Client: The target is a YigZ family protein: MKIKFLGRNISVKMLKDDKILTIVGQNESILKEKGSQFIAQCFSVKDDKSADKLIEDIKKKYYNASHHCYAYRLINDVFKYSDDGEPNGTAGLRILNAIDHFQLLNVLVVVIRYFGGTKLGVGPLGKVYYNSAIGVLEKSVKIEKYFYYKIFVDVDFKQISSIHHIINNSEVKILNTKYADNVTFELVVKINDVNSFKTKIIDELKGDLIINVDKNIILL

The starting minibinder is: GDEELVRIVASGLAGELTPEDLEKLAAYVRKNPVSKKVSNENIAKFLEDIAKQLREGDPLFTGEWAQEDFRRVVRILKRHPRTKKILEELE

Predicted structure:
């Protein structure tokens, strides 16, 4: 069976440039369907280790539930989902689809099911998991977070007032200043502003500085 | 092999996504490293679950959802040095 997807462009604006959309804190909602109870919980998470730890804690807290299905999306296309004993492709994928509906990153959703009735068919069951995840995410406050580079700038002591002037007239923030043989400024600069900032301080200090950009990206 | 990877990705990005090709891509992913951050088994299972959805025709989850999910896998492949180089011609 072949499915052709001609002329239909799902223009999902993937925020792979300078920011992501995520949620604030955590939330919970409950959906009941044909005797079963579905408790949906969503969480802001920053990496796979913290997400996996939280999933373990939830499984311990709700040890008597029938299933603990989940999905998460992180930056750099890191993702994971689980059906936790539901039929393959019915719960975890649908929860992941709900996260993608809101275009969220750094979000974990867990749907905890207490079985209390007749089995649903695979299609209807998947729909309930999707709607449970949608419900908790819909009520959650969304926030944008931006990508920053950390930049170290070494200047002579006589350049201190000049560098402060440049920084104060920009959206760059000083995290730390270290005084030794030279002065080292530890700065955070939005990734899209790095090149213009570097050009500006090199020009204004006439190249009398050393710049080191930390390749690790910070999300704030 | 790598020529089959190029064919599947080119065809899928052009909108000709089939369950059979998704299953072949899953097999490729199980045999070849494609990410350091997402396990090959997780990616392969994802591709197989999408293929299952396409075969079953769930009205909630259309080919448009499958296409977007496929594009996410392609981004994963383009992050890994080896598969990035193989796929660079496709843009």
């Amino acid at each position: 069976m072949k499915i052709k997807f001609l002329g239909r462009n799902i223009s999902v604006k993937m925020l792979k440039d300078d920011k992501i959309l995520t949620i604030v804190g955590q939330n919970e909602s409950i959906l009941k369907e044909k005797g079963s109870q579905f408790i949906a919980q969503c969480f802001s998470v920053k990496d796979d280790k913290s997400a996996d730890k939280l999933i373990e804690d939830i499984k311990k807290k709700y040890y008597n539930a029938s299933h603990h299905c989940y999905a998460y999306r992180l930056i750099n296309d890191v993702f994971k989902y689980s059906d936790d004993g539901e039929p393959n492709g019915t719960a975890g994928l649908r929860i992941l689809n709900a996260i993608d509906h809101f275009q969220l990153l750094n979000v974990l959703v867990v749907v905890i099911r207490y079985f209390g009735g007749t089995k649903l068919g695979v299609g209807p069951l998947g729909k309930v998991y999707y709607n449970s995840a949608i419900g908790v995410l819909e009520k959650s406050v969304k926030i944008e977070k931006y990508f920053y580079y950390k930049i170290f700038v070494d200047v002579d002591f006589k350049q201190i007032s000049s560098i402060h002037h440049i920084i104060n007239n920009s959206e760059v923030k000083i995290l730390n200043t270290k005084y030794a043989d030279n002065v080292t400024f530890e700065l955070v600069v939005k990734i899209n502003d790095v090149n213009s900032f570097k050009t500006k301080i090199i020009d204004e200090l006439k190249g009398d500085l050393i710049i080191n950009v930390d390749k690790n990206i910070i999300l704030l | 092999g790598d020529e089959e990877l190029v064919r599947i990705v080119a065809s899928g990005l052009a909108g000709e996504l089939t369950p059979e090709d998704l299953e072949k891509l899953a097999a490729y992913v199980r045999k070849n490293p494609v990410s350091k951050k997402v396990s090959n088994e997780n990616i392969a299972k994802f591709l197989e679950d999408i293929a299952k959805q396409l075969r079953e025709g769930d009205p909630l989850f259309t080919g448009e959802w499958a296409q977007e999910d496929f594009r996410r896998v392609v981004r994963i492949l383009k992050r890994h040095p080896r598969t990035k180089k193989i796929l660079e011609e496709l843009e």

Consultant: Every structure and binding outcome here comes from computation, with no experimental measurement behind it.

Client: What happens with binder Leu87 to Phe, in helix 5?

Consultant: Predicted affinity is lower. Neither side chain makes steady contact with the target, so direct contacts don't explain the loss, though the binder does shift position. The starting design remains the best so far.

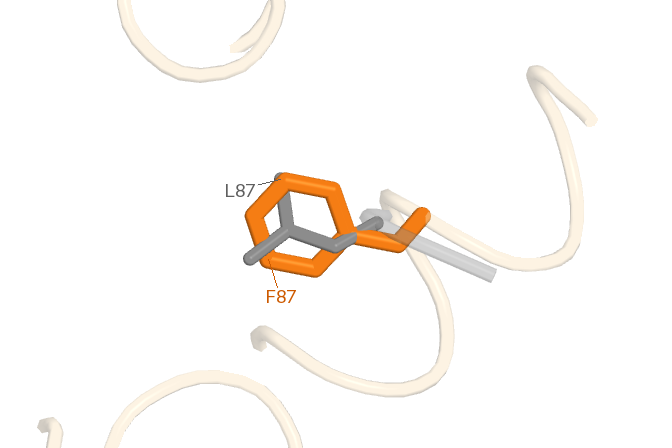
Binder Leu87 to Phe, with the old side chain gray and the new one orange; target residues, blue in these close-ups, are too distant to appear here. Here and below, any dashes link polar atoms that lie close in one sampled model; the description keeps to bonds found in a majority of the models.

Client: What about Lys37 to Asp in a loop, Asp49 to Gln in helix 3 and Lys78 to Leu in helix 4?

Consultant: The modelled interface deteriorates sharply, and the binder cannot be placed reliably. Beforehand, its Lys37 rests against target Val78, its Asp49 hydrogen-bonds to target Tyr81, and its Lys78 has no steady partner. Gln49 would remove a negative charge near target Asp83, but any benefit is hidden in this combination.

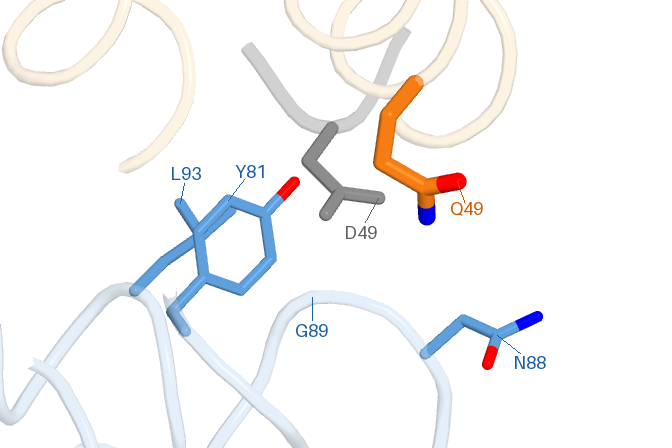
Binder Asp49 to Gln, with target Tyr81, Asn88, Gly89 and Leu93.

Client: And Arg72 to Ala alone, in helix 4?

Consultant: Predicted affinity is far lower, with no dependable binding arrangement. Binder Arg72 forms a salt bridge with target Asp100 and lies against target Arg73 despite their like charges. Alanine offers neither the charge nor the reach, which suggests those interactions outweigh the repulsion.

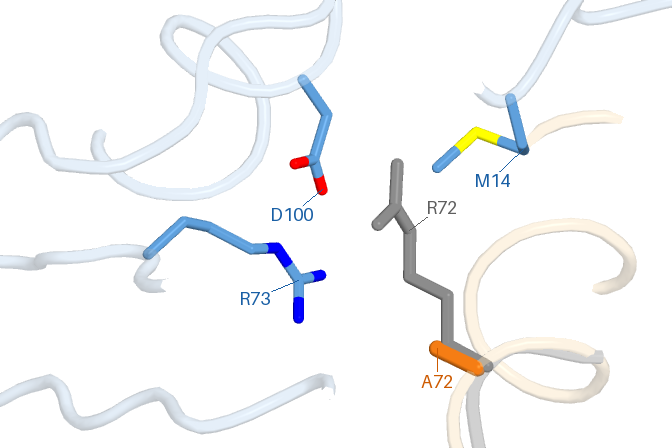
Binder Arg72 to Ala, overlaid on the earlier pose beside target Met14, Arg73 and Asp100.

Client: How does a variant fare with loop residue Glu16 to Asp, Asp49 to Ser and, in helix 4, Glu68 to Lys?

Consultant: Its modelled interface deteriorates badly, leaving its placement uncertain. Shorter side chains could break the salt bridge from binder Glu16 to target Lys4 and the hydrogen bond from binder Asp49 to target Tyr81. Binder Glu68 has no steady contact, but its charge reversal could also contribute.

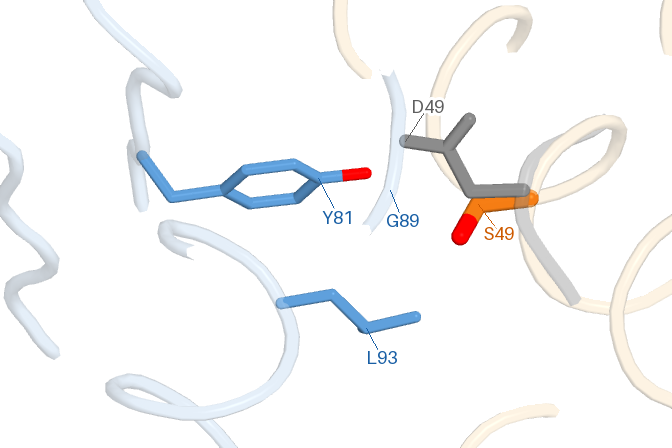
Binder Asp49 to Ser, overlaid near target Tyr81, Gly89 and Leu93.

Client: What does Lys45 to Glu do in helix 3?

Consultant: It gives much lower predicted affinity. Binder Lys45 pairs with target Asp83, whereas glutamate only grazes target Tyr81. The binder shifts, gaining contacts with target Gly89 while its Phe46 loses target Leu96. Putting an acid near Asp83 probably turns attraction into repulsion.

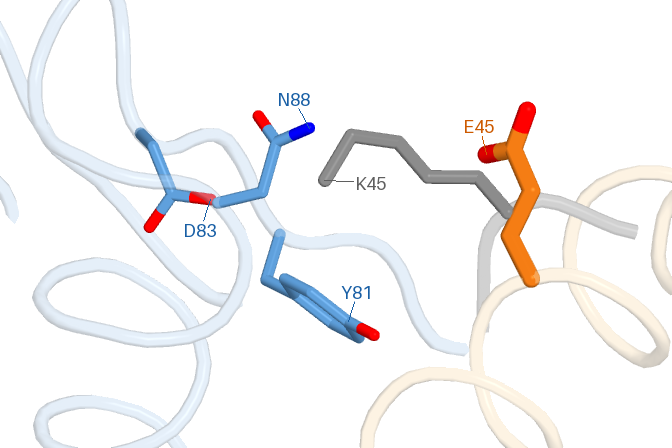
Binder Lys45 to Glu, with target Tyr81, Asp83 and Asn88.

Client: And Gln67 to Ile, in helix 4?

Consultant: Predicted affinity is far higher. Glutamine has no steady partner, but isoleucine packs against target Phe5, plausibly because its branched hydrocarbon suits the aromatic ring. The binder also shifts: its Val38 and Asp49 gain packing against target Asp77 and Tyr81 respectively, and its Lys37 moves from target Val78 to Asn76. This becomes the best design so far, and Ile67 carries forward.

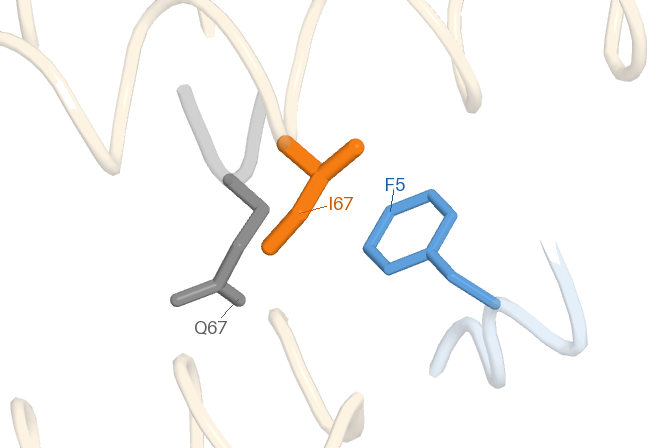
Binder Gln67 to Ile, beside target Phe5.

Client: On that background, what about Glu16 to Trp, Phe46 to Tyr in helix 3 and Trp65 to Leu in helix 4?

Consultant: The modelled interface deteriorates severely, and no trustworthy pose emerges. Binder Phe46 sits among target Phe79, Tyr81, Leu93 and Leu96, where a hydroxyl may be costly to bury. Binder Trp65 spans target Asn97, Asp100, His101 and Tyr130, probably more than leucine can cover. Binder Glu16's contact with target Lys4 is also at stake, so the cause is unresolved.

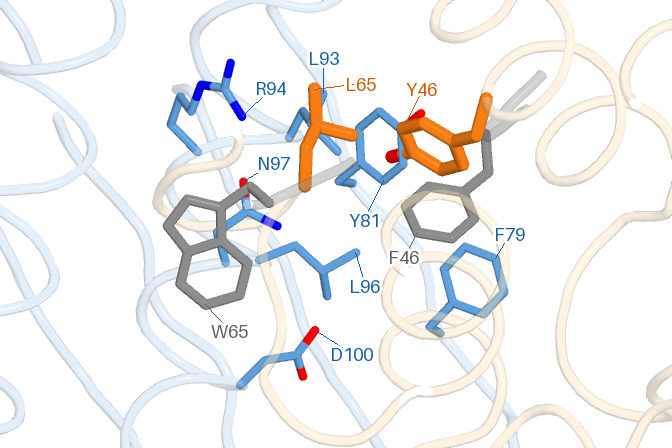
Binder Trp65 to Leu and Phe46 to Tyr, overlaid near target Phe79, Tyr81, Leu93, Asn97 and Asp100.

Client: What about Phe46 to Leu, with Leu60 to Gln and Glu64 to Val in helix 4?

Consultant: The modelled interface improves. Binder Leu46 keeps target Phe79 and Tyr81 but gives up Leu93 and Leu96. Position 60 has no steady contact before or after, and position 64 trades packing against target Arg8 for a light touch on Phe5 and Ile10.

Elsewhere, binder Asp69 swaps a hydrogen bond to target Asn97 for a salt bridge with target Arg73, and binder Arg79 gains a hydrogen bond to the target's Asn76 backbone. This variant alone cannot apportion the credit. All three mutations join Ile67 in the best design so far.

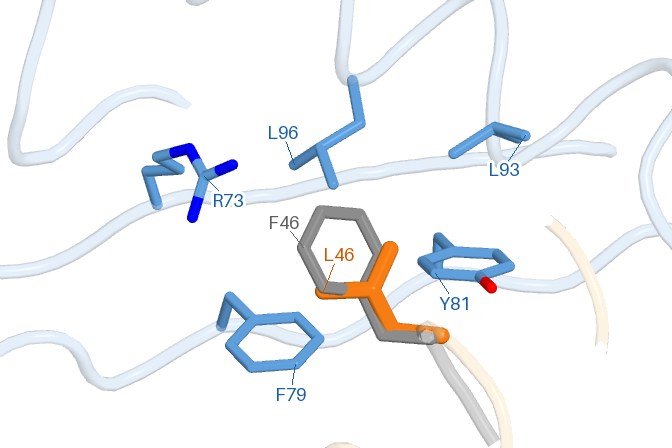
Binder Phe46 to Leu, with target Arg73, Phe79, Tyr81, Leu93 and Leu96.

Client: What follows from Leu46 to Lys?

Consultant: Predicted affinity is much lower, and the binder has no convincing placement. Leucine lies against the rings of target Phe79 and Tyr81. Lysine would bring a charge into that largely nonpolar patch, probably shedding water without gaining a compensating partner.

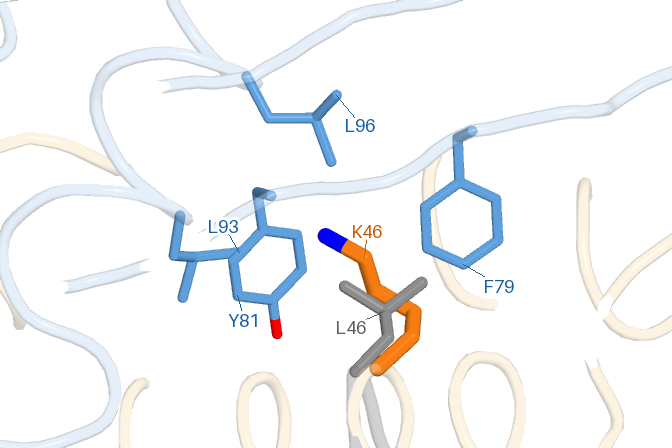
Binder Leu46 to Lys, overlaid among target Phe79, Tyr81, Leu93 and Leu96.

Client: How about the loop mutations Gly15 to Ser and Asp58 to Glu, plus Arg72 to Leu?

Consultant: The modelled interface deteriorates greatly, with no reliable new contacts to read. Binder Gly15 only brushes target Ile3, Lys4 and Phe5, and binder Asp58 is similarly peripheral. Leucine at 72 cannot form the salt bridge to target Asp100. That fits the alanine result, although the loop mutations may matter too.

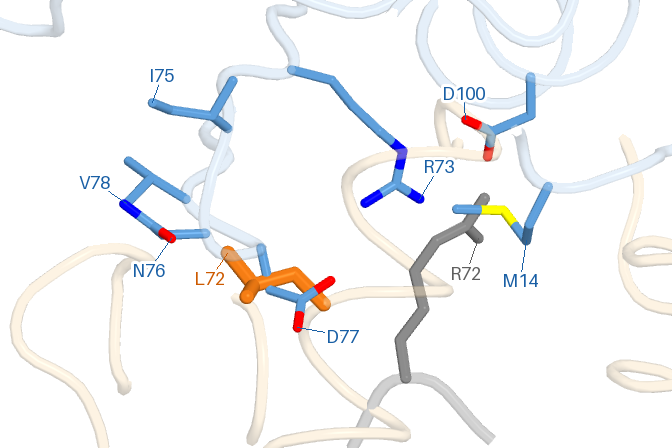
Binder Arg72 to Leu, overlaid near target Met14, Arg73, Asp77 and Asp100.

Client: And Gln53 to Met, in helix 3?

Consultant: Predicted affinity is essentially unchanged. Glutamine hydrogen-bonds to target Arg94 and the Gly89 backbone, while methionine nestles against target Gly89, Thr90 and Val122. The added packing seems to offset the lost hydrogen bonds. The best design so far keeps Gln53.

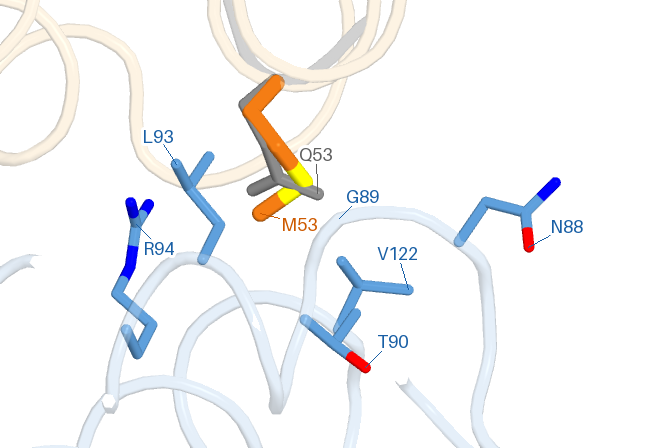
Binder Gln53 to Met, with target Gly89, Thr90, Arg94 and Val122.

Client: What if Gln53 to Met comes with Asn42 to Thr and Lys45 to Asp, all in helix 3?

Consultant: Then predicted affinity is far lower, and the pose is uncertain. Since methionine alone is tolerated, suspicion falls on the other mutations. Threonine may lose binder Asn42's hydrogen bond to the target's Phe79 backbone. Aspartate replaces a lysine that lies along target Tyr81, echoing the earlier acid at 45.

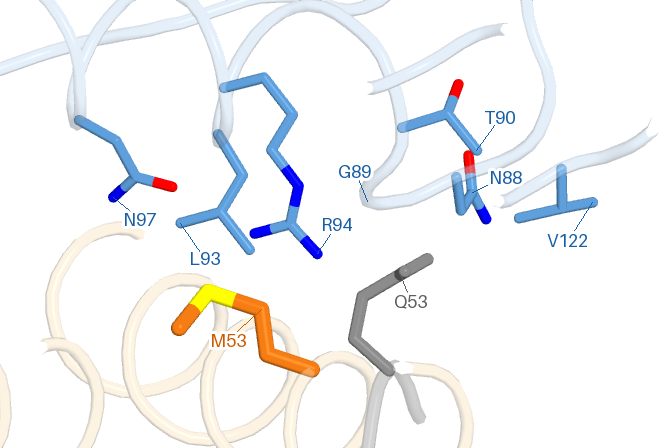
Binder Gln53 to Met, overlaid near target Gly89, Thr90, Leu93, Arg94 and Val122.

Client: What about loop residue Val38 to Asn, with Lys45 to Asp and Asp49 to Gln?

Consultant: The modelled interface deteriorates markedly. Binder Val38 packs against target Asp77, Val78 and Phe79; asparagine instead hydrogen-bonds to the Asp77 and Phe79 backbones. Binder Asp45 only skims target Tyr81 and Asn88, and Gln49 exchanges the hydrogen bond to target Tyr81 for contact with Leu93.

In the shifted pose, binder Asn42 moves from target Phe79 to Tyr81, and binder Leu46 loses Tyr81. The new polar contacts apparently fail to repay what is disrupted.

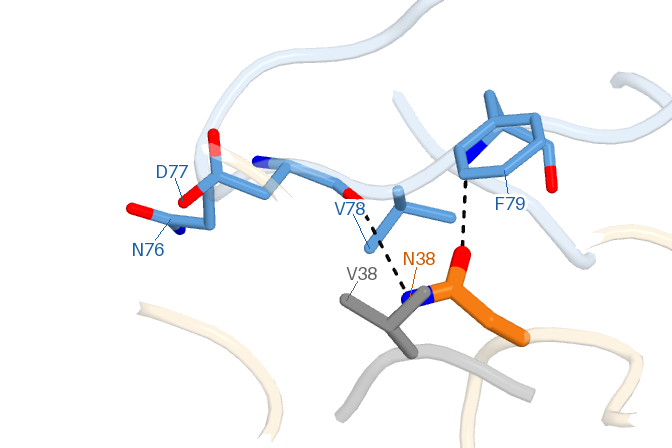
Binder Val38 to Asn, with target Asn76, Asp77, Val78 and Phe79.

Client: How do Pro59 to Phe, Val64 to Trp and Ile76 to Lys fare together in helix 4?

Consultant: Predicted affinity is much lower, with no well-defined complex. Binder Pro59 lightly touches target Met1, binder Val64 grazes target Phe5 and Ile10, and binder Ile76 rests against target Asp77. The large rings may crowd the interface, or lysine may pack poorly despite the nearby acid, but these effects cannot be separated.

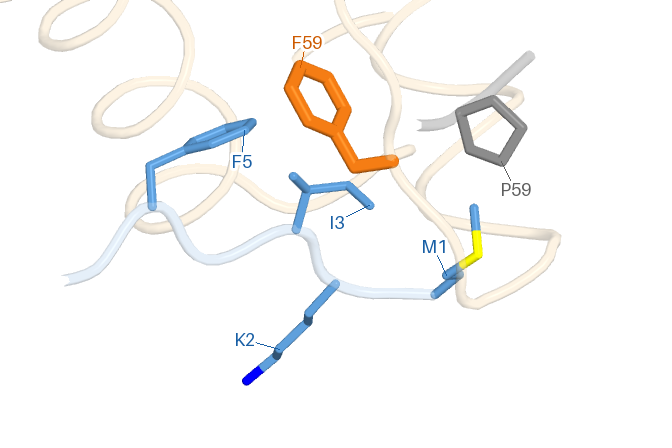
Binder Pro59 to Phe, overlaid beside target Met1, Lys2, Ile3 and Phe5.

Client: And Lys45 to Leu, Gln53 to Tyr and Arg55 to Tyr, in helix 3?

Consultant: The modelled interface deteriorates steeply, and where the binder sits becomes unclear. Leucine may not reproduce binder Lys45's fit against target Tyr81. A rigid tyrosine at 53 may fit less easily beside target Gly89 than flexible glutamine or methionine. Binder Arg55 has no steady contact to lose, and no single mutation can be blamed.

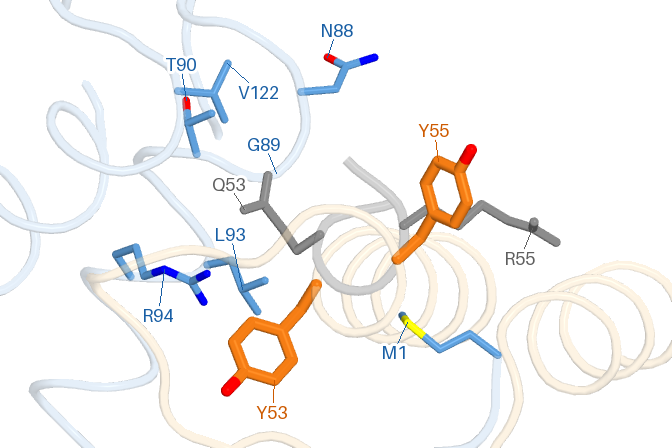
Binder Gln53 to Tyr and Arg55 to Tyr, overlaid near target Met1, Gly89, Thr90 and Arg94.

Client: What does Leu46 to Phe do on its own, restoring the starting residue?

Consultant: Predicted affinity is lower. Phenylalanine again reaches target Leu93 and Leu96, but binder Val38, Asn42 and Asp49 lose packing against target Val78, Phe79 and Tyr81 respectively. This isolates a preference for leucine in this background, perhaps because a smaller side chain lets its neighbours settle against the target strand.

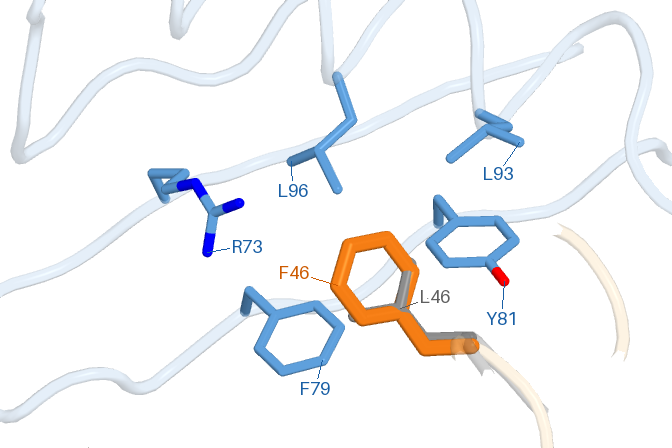
Binder Leu46 to Phe, with target Arg73, Phe79, Tyr81, Leu93 and Leu96.

Client: And Phe61 to Ile, in helix 4?

Consultant: The modelled interface deteriorates substantially. The binder's ring packs against target Arg94 and Tyr130, whereas isoleucine finds no steady contact. The pose changes, and binder Thr62 loses its hydrogen bond to target Arg94. Being hydrophobic seems insufficient here, since a flat aromatic face can meet arginine and tyrosine in ways a branched chain cannot.

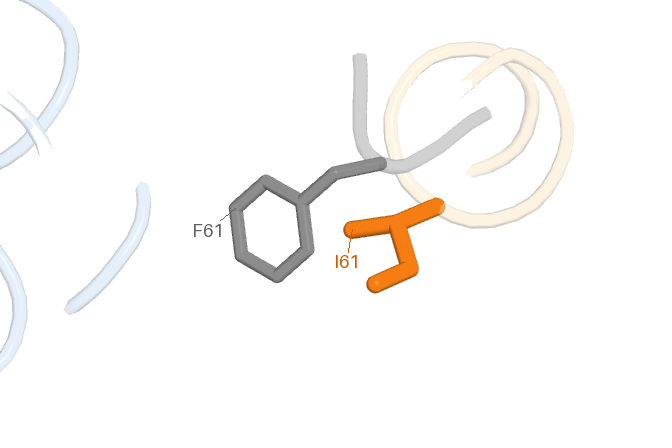
Binder Phe61 to Ile, with the old binder overlaid on the new pose and no target residue near enough to draw.

Client: Which design is best overall?

Consultant: The one combining Phe46 to Leu, Leu60 to Gln, Glu64 to Val and Gln67 to Ile, whose predicted affinity is far higher than the starting design's: GDEELVRIVASGLAGELTPEDLEKLAAYVRKNPVSKKVSNENIAKLLEDIAKQLREGDPQFTGVWAIEDFRRVVRILKRHPRTKKILEELE

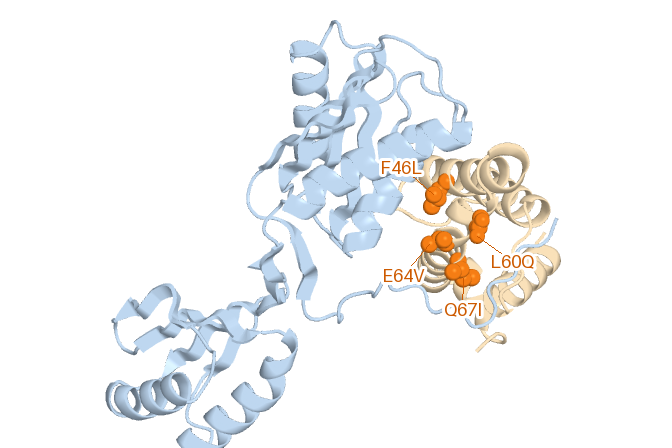
The whole final complex, with the target pale blue, the binder pale orange and side chains that differ from the start as orange spheres.

Client: So what does this target want from a binder?

Consultant: The predictions favor an interface carried mainly by binder helices 3 and 4. In helix 3, they prefer a medium-sized hydrophobic residue at 46, against target Phe79 and Tyr81. Binder Val38, Asn42, Lys45 and Asp49 line the same target strand, though of these only Lys45 is mutated alone. Position 53 accepts either glutamine or methionine.

In helix 4, they favor an aromatic ring at 61 against target Arg94 and Tyr130, and arginine at 72 for target Asp100. Binder Trp65 supplies broad packing, while binder Arg75 and Arg79 pair with target Asp77. Isoleucine is preferred to glutamine at 67, although its contact with target Phe5 is not a steady feature of the final model.

They argue against an acid at 45, lysine at 46, and removing the ring at 61 or the arginine at 72. They also disfavor gaining contacts at one position at the expense of its neighbours' fit.